Researcher: The target is the FAD assembly factor SdhE from Alphaproteobacteria: MSSLKETPEARRKRLLWRASHRGMREMDLLLGGFARTHLDRLTGSELDELEAIIGLPDRELMGWILGDHPVPQLQATATLKALLSFRP

The starting nanobody, numbered sequentially along its chain, is: QVQLVESGGGSVQAGGSLRLSCVASGDISNIAVIGWFRQAPGKEREGVAALVINLRFRYYADSVKGRFTVSLDNAKNTVYLQMNSLKPEDTALYYCAARLYSTVVSSNPQEDFYWGQGTQVTVSA

Predicted complex (target, then binder):
């Protein structure tokens, strides 16, 4: 039985959908807007970084937006910094 | 490149009210987040209430929900913190703080914030 690999186009569509359907309007605007704006230009490693960000709870992301607590060094990627600087 | 000037701190008895003001000037159209942090002696600075401007989101710490209200007067470029039903535990130095969209986020996001000088709030039993 062979497995189908996700194409780069399918991956980008999946990430866009996940970023835009968080169940919280504010995160849909921020993360969905960022994904719509940047996904086509991201490299493989940047897509990996974005996917990791999308997998985080909204509470964690909002805490970083608000400056409530520091970003752990392993999560302070260039992609996260770009997200936090994004004007929705 | 943003300046923040706080006012309105003071001493009150428990159950009282105070209204803090923060006047913003400079590159204010580029503000992403503006709000209030506080630091009690021997404790770490904590977020109290904030506005995430372009998301139209108001944040409140659990300890102040229902008692504190953050608001913005666009005409005066002033953010207010209305503090009602004050408790001795609310005693702290209160800071207005803002982050711009153009600021590069460091590993500690508070390092990307502009900070006011702080205004003392003291609540006696």
């Amino acid at each position: 039985m062979s497995s189908l690999k996700e194409t780069p186009e399918a991956r980008r569509k999946r990430l866009l959908w996940r970023a835009s359907h968080r169940g919280m309007r504010e995160m849909d605007l921020l993360l969905g807007g960022f994904a719509r704006t940047h996904l086509d230009r991201l490299t493989g490693s940047e897509l990996d970084e974005l996917e990791a960000i999308i997998g985080l709870p909204d509470r964690e992301l909002m805490g970083w937006i608000l400056g409530d607590h520091p970003v752990p060094q392993l999560q302070a990627t260039a992609t996260l910094k770009a997200l936090l600087s994004f004007r929705p | 490149q943003v300046q923040l000037v706080e006012s309105g701190g003071g001493s009150v008895q428990a159950g009282g009210s105070l209204r803090l003001s923060c006047v913003a000037s400079g590159d204010i159209s580029n503000i992403a987040v503006i709000g209030w942090f506080r630091q009690a002696p021997g404790k770490e600075r904590e977020g109290v209430a904030a506005l995430v401007i372009n998301l139209r989101f108001r944040y409140y710490a659990d300890s102040v929900k229902g008692r504190f209200t953050v608001s913005l007067d666009n005409a005066k470029n002033t953010v207010y913190l209305q503090m009602n039903s004050l408790k001795p535990e609310d005693t702290a130095l209160y800071y207005c703080a803002a982050r711009l969209y153009s600021t590069v986020v460091s590993s500690n996001p508070q390092e990307d914030f502009y900070w006011g000088q702080g205004t003392q709030v003291t609540v006696s039993a």

Modeller: All structures and outcomes here are model predictions, untested by experiment.

Researcher: What does N108L, in the binder's CDR3, do to the predicted strength of the complex?

Modeller: It weakens it. Binder Asn108 only grazes target Pro70, and with leucine the binder has no reliable placement. So faint a contact doesn't explain the loss. The starting design stays.

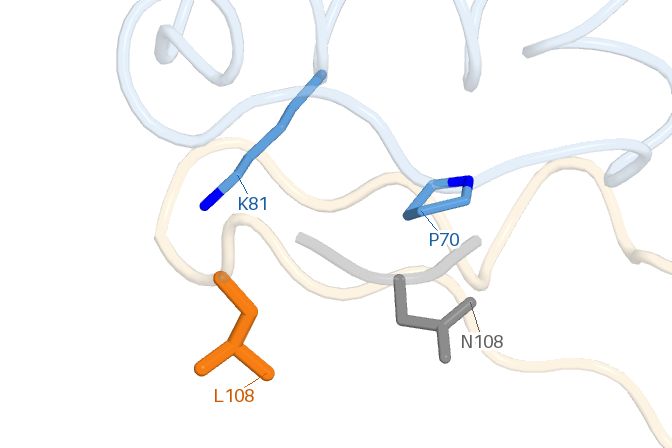
N108L overlaid on the earlier pose near target Pro70 and Lys81, with the old side chain gray, the new one orange and target residues blue. The close-ups each come from a single predicted structure, whose polar contacts are dashed; the text counts only contacts that most of the models share.

Researcher: Suppose someone swaps in S29V/Y101I/S107W. Is that an upgrade for predicted binding?

Modeller: No, a large downgrade. Binder Ser29 brushes target Arg87, binder Tyr101 rests on target Phe86 and Arg87, and binder Ser107 makes a backbone-to-backbone hydrogen bond with target Val71. The variant's pose is uncertain. Losing an aromatic ring or crowding that bond could be responsible, but the swaps can't be separated.

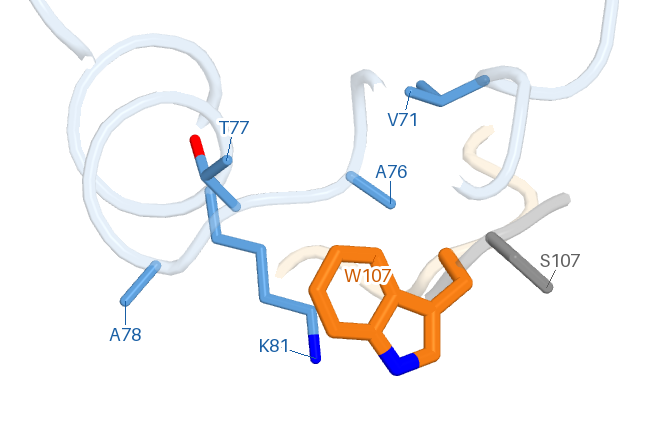
S107W among target Val71, Ala76, Thr77, Ala78 and Lys81.

Researcher: With N30F/L55I/F57Y/Y59W, would you expect a stronger or weaker binder?

Modeller: Much weaker. Binder Asn30 hydrogen-bonds to target Arg87, while the binder's CDR2 residues Leu55, Phe57 and Tyr59 cover a largely nonpolar target surface including Met24, Leu29, Met62 and Leu66. No dependable pose remains afterward. Reshaping so many contact residues may spoil the fit even though they stay hydrophobic.

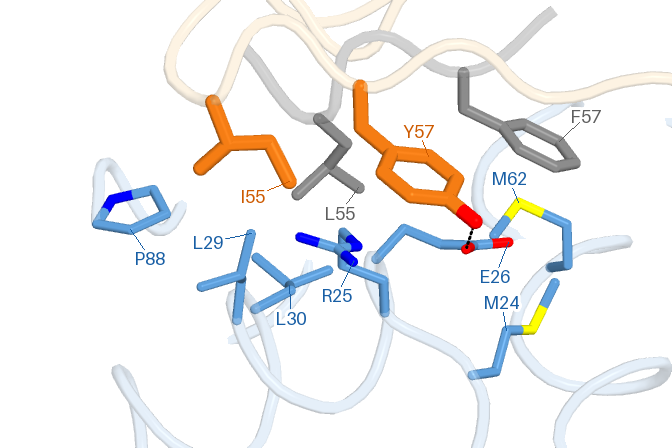
L55I/F57Y beside target Met24, Glu26, Leu29 and Met62.

Researcher: Is the target predicted to be bound less tightly after V52Y/T103E/F113A?

Modeller: Yes, far less tightly. Binder Val52 sits against target Ile65, binder Phe113 lies over target Gly67, and binder Thr103 just reaches target Ser85. The variant can't be placed with confidence, so crowding by tyrosine, the added charge and the missing phenyl ring all remain possible causes.

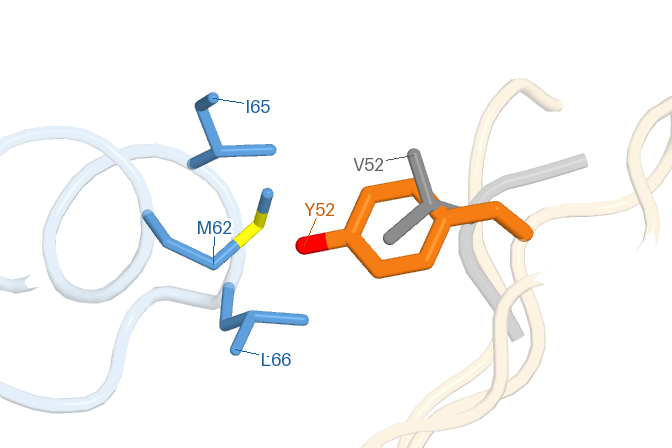
V52Y overlaid on the earlier pose near target Met62, Ile65 and Leu66.

Researcher: Would Y59H help or hurt the modelled interaction?

Modeller: Help. Binder His59 keeps the tyrosine's contact with target Leu66, so a smaller ring appears sufficient here. Over in CDR3, binder Val104 gains contact with target Leu84, and binder Val105 trades its packing against target Lys81 for a backbone hydrogen bond. The benefit may be partly indirect. This becomes the best design so far.

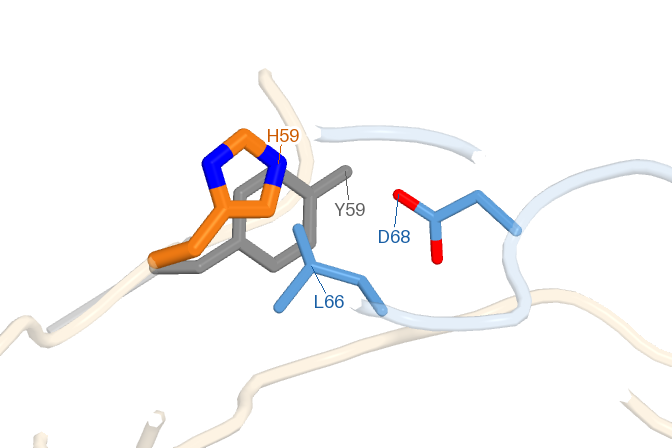
Y59H beside target Leu66 and Asp68.

Researcher: What does adding F57G do to the computed strength of the complex?

Modeller: It strengthens it. Binder Phe57 covers target Met24, Glu26 and Met62, whereas glycine only skims target Arg25 and Glu26. However, binder His59 now meets target Glu26 and hydrogen-bonds to it, and binder Ser29 gains a backbone hydrogen bond to target Arg87. Removing the ring plausibly lets the acidic side chain reach a polar partner. F57G is kept.

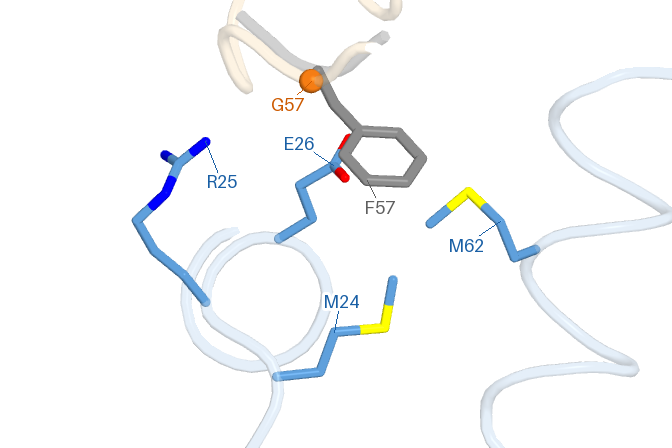
F57G beside target Met24, Arg25, Glu26 and Met62.

Researcher: Suppose A32K/G57F/H59Y/S107G goes in. Would you predict an upgrade for binding?

Modeller: No, a steep downgrade, with no trustworthy pose. Restoring the binder's original CDR2 aromatics removes the histidine that bonds to target Glu26. Binder Ala32 has no stable target contact, but lysine adds bulk and charge, and glycine may loosen the backbone paired with target Val71. No single swap can be blamed.

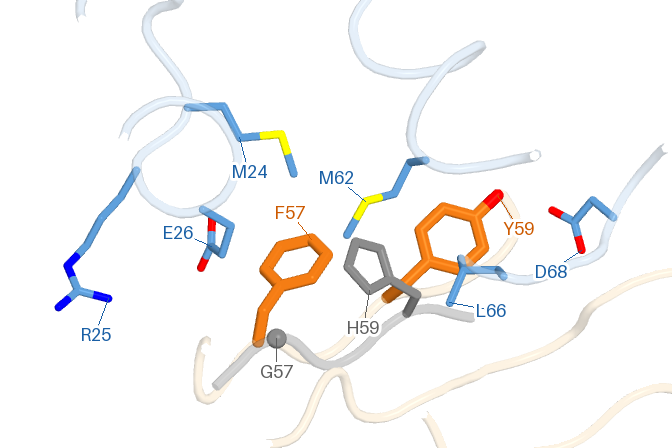
G57F/H59Y near target Met24, Glu26, Met62 and Leu66.

Researcher: If H59D is made, is the predicted binder stronger or weaker?

Modeller: Much weaker. Binder His59 bonds to target Glu26 and lies against target Met62 and Leu66, while the aspartate variant has no settled placement. A negative charge would probably repel that glutamate and suit its nonpolar neighbours poorly.

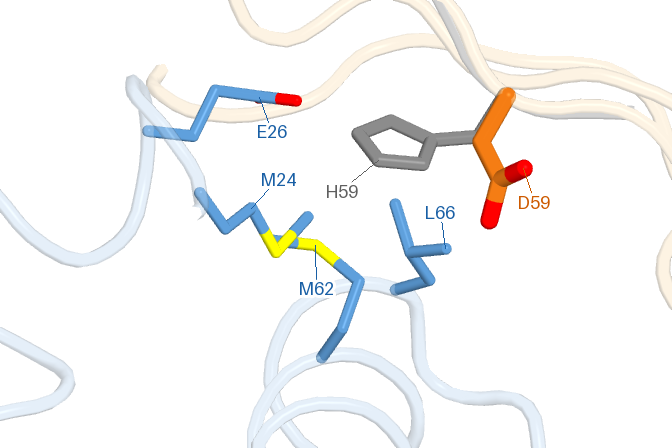
H59D overlaid on the earlier pose near target Glu26, Met62 and Leu66.

Researcher: Do you expect the target to be bound less tightly after S107F?

Modeller: Yes, far less tightly. The backbone of binder Ser107 pairs with that of target Val71, and phenylalanine leaves the whole pose in doubt. Such pairing brings two chains close together, which may leave no room for a large ring.

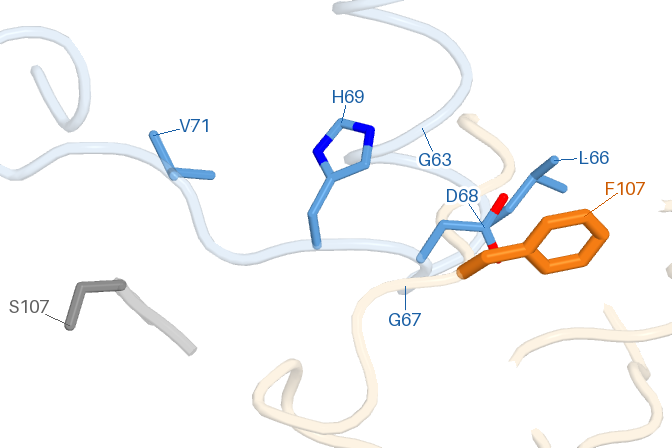
S107F overlaid on the earlier pose near target Gly67, Asp68, His69 and Val71.

Researcher: Would L55I help or hurt the predicted interaction?

Modeller: Hurt. Either binder residue makes a backbone hydrogen bond to target Arg25 and nestles among target Glu26, Leu29, Leu30 and Pro88, so the contacts don't explain it. Isoleucine branches closer to the backbone and may fit less comfortably.

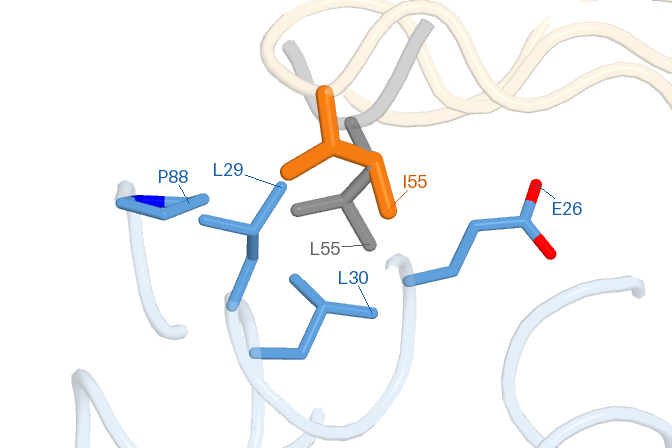
L55I among target Glu26, Leu29, Leu30 and Pro88.

Researcher: What does H59N do to the modelled strength of the complex?

Modeller: It weakens it greatly, and the binder loses its well-defined pose. Asparagine could in principle donate a hydrogen bond to target Glu26, so polarity alone seems insufficient. Histidine's reach and its ring surface against target Met62 and Leu66 probably matter too.

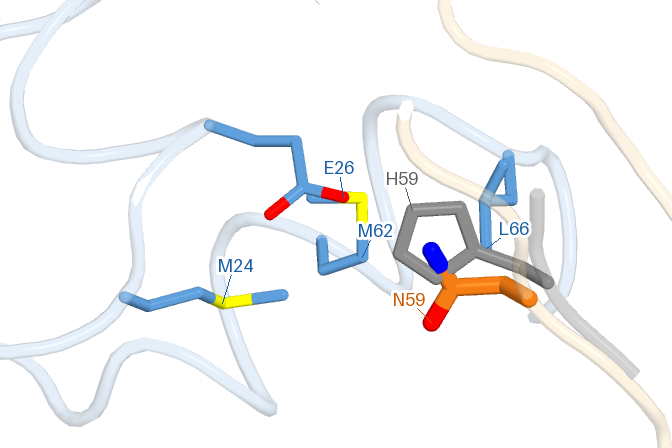
H59N beside target Met24, Glu26, Met62 and Leu66.

Researcher: Suppose someone swaps in S29D/G57F/H59Y/S107G. Is that a predicted upgrade?

Modeller: No, more of a wash, so the best design so far stands. Binder Phe57 again covers target Met24, Glu26 and Met62, and binder Gly107 retains the backbone bond to target Val71. Hydrogen bonds from binder positions 29, 59 and 110 to target Arg87, Glu26 and Gly67 disappear. The earlier set with A32K in place of S29D fares far worse, suggesting that the lysine harms, the aspartate helps, or both.

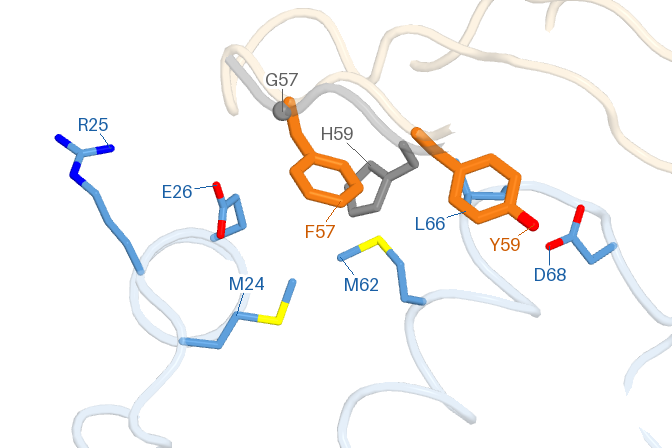
G57F/H59Y with target Met24, Glu26, Met62 and Leu66.

Researcher: With R56G/H59F/S107N/F113N, would you expect a stronger or weaker binder?

Modeller: Much weaker. These binder positions normally engage target Arg25, Glu26, Val71 and Gly67, respectively, and the variant has no convincing placement. Phenylalanine can't supply histidine's side-chain hydrogen bond, though any of the other swaps could contribute.

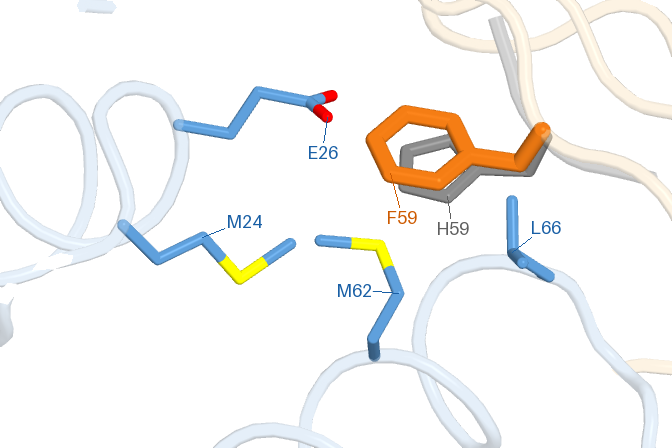
H59F overlaid on the earlier pose near target Glu26, Met62 and Leu66.

Researcher: Is the target predicted to be held less tightly after N30S/R56Q/Y101A/N108G?

Modeller: Yes, far less tightly. Binder Tyr101 spans target Phe86, Arg87 and Pro88, whereas alanine merely grazes target Ser85. Binder positions 30 and 56 lose hydrogen bonds to target Arg87 and Arg25, and position 108 loses its light touch on target Pro70. Bonds to the target backbone at Val71 and Gly67 also go, suggesting that the disruption spreads along CDR3.

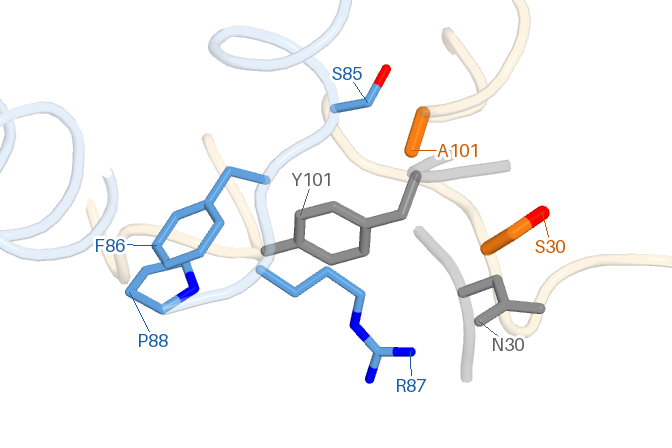
N30S/Y101A near target Ser85, Phe86, Arg87 and Pro88.

Researcher: Would N30D/G57F/P109G/Q110R help or hurt the computed interaction?

Modeller: Hurt, badly. Binder Asp30 gains a salt bridge with target Arg87, and binder Arg110 keeps the bond to target Gly67's backbone. But glycine gives up most of proline's packing against target Pro70 and Val71, and binder His59 loses target Glu26, consistent with the restored phenylalanine getting in its way. The salt bridge apparently can't offset those losses.

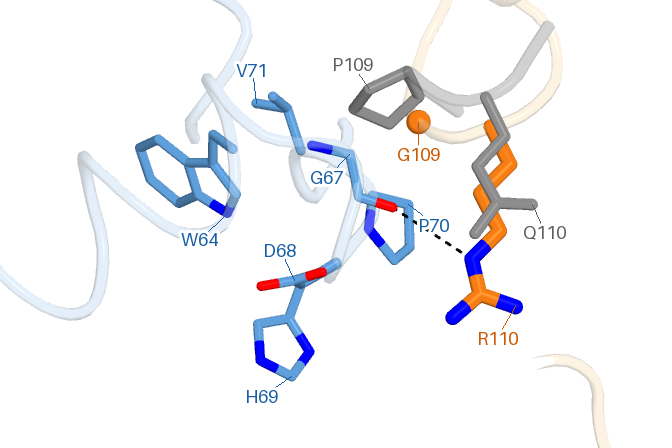
P109G/Q110R near target Gly67, His69, Pro70 and Val71.

Researcher: What does P109T do to the predicted strength of the complex?

Modeller: Nothing notable. Binder Pro109's packing against target Pro70 and Val71 gives way to a hydrogen bond from threonine to target His69's backbone, and binder Val105 picks up packing against target Lys81. The changes seem to balance, and the swap isn't kept.

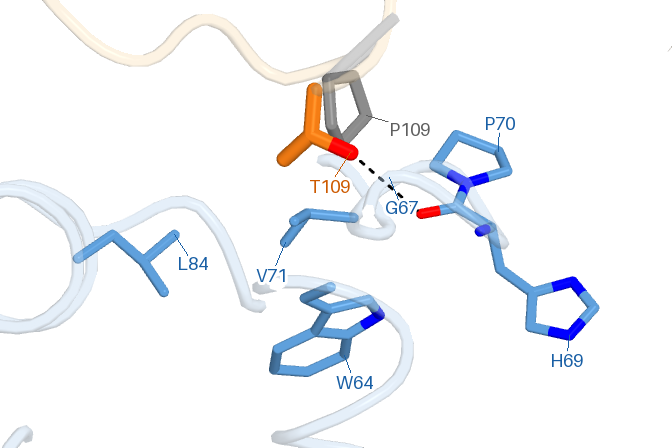
P109T beside target His69, Pro70 and Val71.

Researcher: Suppose N30S/S106Y/F113L goes in. Is that an upgrade for modelled binding?

Modeller: Yes, an upgrade, and it becomes the best design so far. Binder Tyr106 reaches target Ala76, where serine had no lasting contact, while binder Ser30 and Leu113 only brush target Arg87 and Gly67. Binder Ala50, Arg99 and Val104 gain packing against target Leu66, Ile65 and Val71, respectively. That may outweigh the losses, which include the backbone bond to target Val71 and contact with target Leu30, but no swap earns the credit alone.

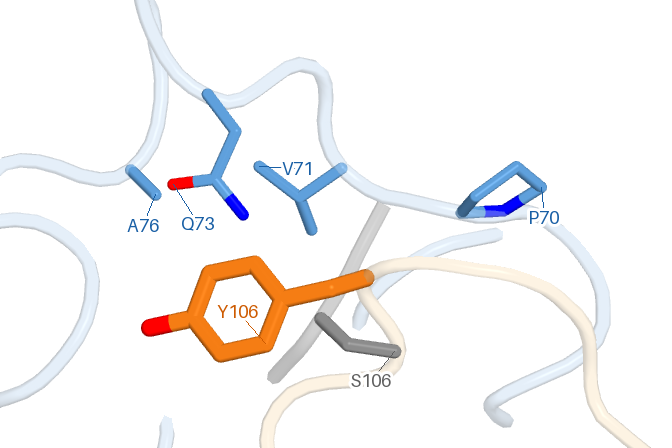
S106Y near target Val71, Gln73 and Ala76, with the old binder overlaid on the new pose.

Researcher: If S107G is now made alone, is the predicted binder stronger or weaker?

Modeller: Much weaker. Binder Ser107 here only skims target Pro70, and glycine skims target Pro70 and Val71. Binder Pro109 loses target Asp68, while binder Val104 gains target Lys81. These small shifts hardly explain the drop, though extra flexibility may be costly when no backbone bond anchors this position.

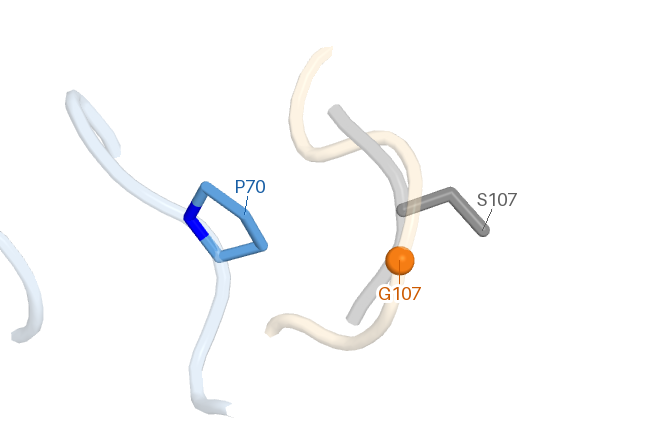
S107G beside target Pro70.

Researcher: Do you expect the target to be bound less tightly after S29D/Y106S/S107G/L113F?

Modeller: No, more tightly, so these swaps are kept. Binder Gly107 restores the backbone pairing with target Val71, although binder Ser106 gives up target Ala76. Binder Phe113 covers target Leu66 and Gly67, and the binder's framework Phe37 returns to that glycine, while binder Ala50 and Arg99 lose their recent packing. Binder Asp29 keeps the backbone bond to target Arg87 and may add charge attraction. The credit can't be divided, but glycine's effect appears to depend on the surrounding sequence.

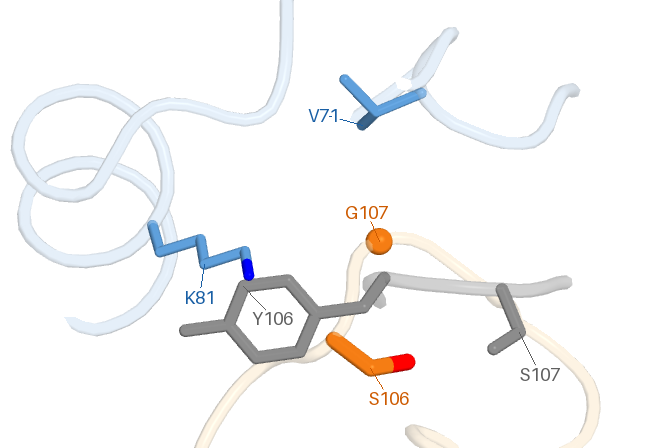
Y106S/S107G near target Val71 and Lys81, with the old binder overlaid on the new pose.

Researcher: Which design is best overall?

Modeller: That last one, which carries S29D/N30S/F57G/Y59H/S107G relative to the start. It is predicted to bind far better, with a confidently modelled interface. Its sequence is: QVQLVESGGGSVQAGGSLRLSCVASGDIDSIAVIGWFRQAPGKEREGVAALVINLRGRHYADSVKGRFTVSLDNAKNTVYLQMNSLKPEDTALYYCAARLYSTVVSGNPQEDFYWGQGTQVTVSA

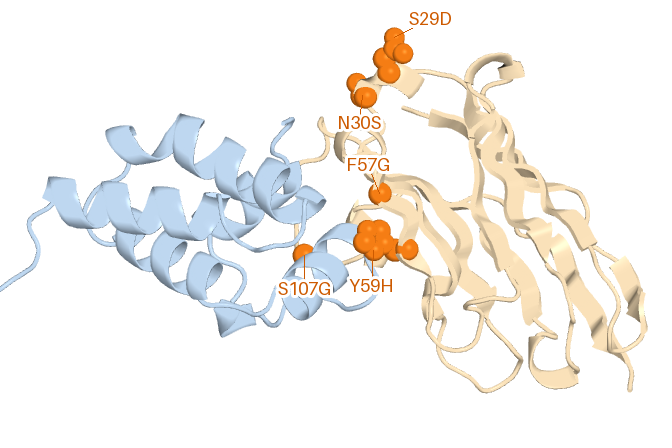
The whole final complex, with the target pale blue, the binder pale orange and side chains that differ from the start as orange spheres.

Researcher: What does this target want from a binder?

Modeller: In the binder's CDR2, the predictions favor leucine at 55 against target Leu29 and Pro88, and histidine at 59 against target Glu26, Met62 and Leu66, with glycine at 57 apparently leaving it room. In CDR1, binder Val33 covers target Ile65 and Leu66, and binder Asp29 makes a backbone bond to target Arg87.

In CDR3, they favor aromatic rings at 101, over target Phe86 to Pro88, and at 113, over target Leu66 and Gly67, although leucine at 113 appears in one improved design. Binder Arg99 bonds to the target backbone at Ile65 and Leu84. Position 107 suits a small residue, with glycine faring well only where it pairs with target Val71, and 109 accepts proline or threonine.

They disfavor isoleucine at binder position 55, aspartate or asparagine at 59, a bulky ring at 107 and leucine at 108.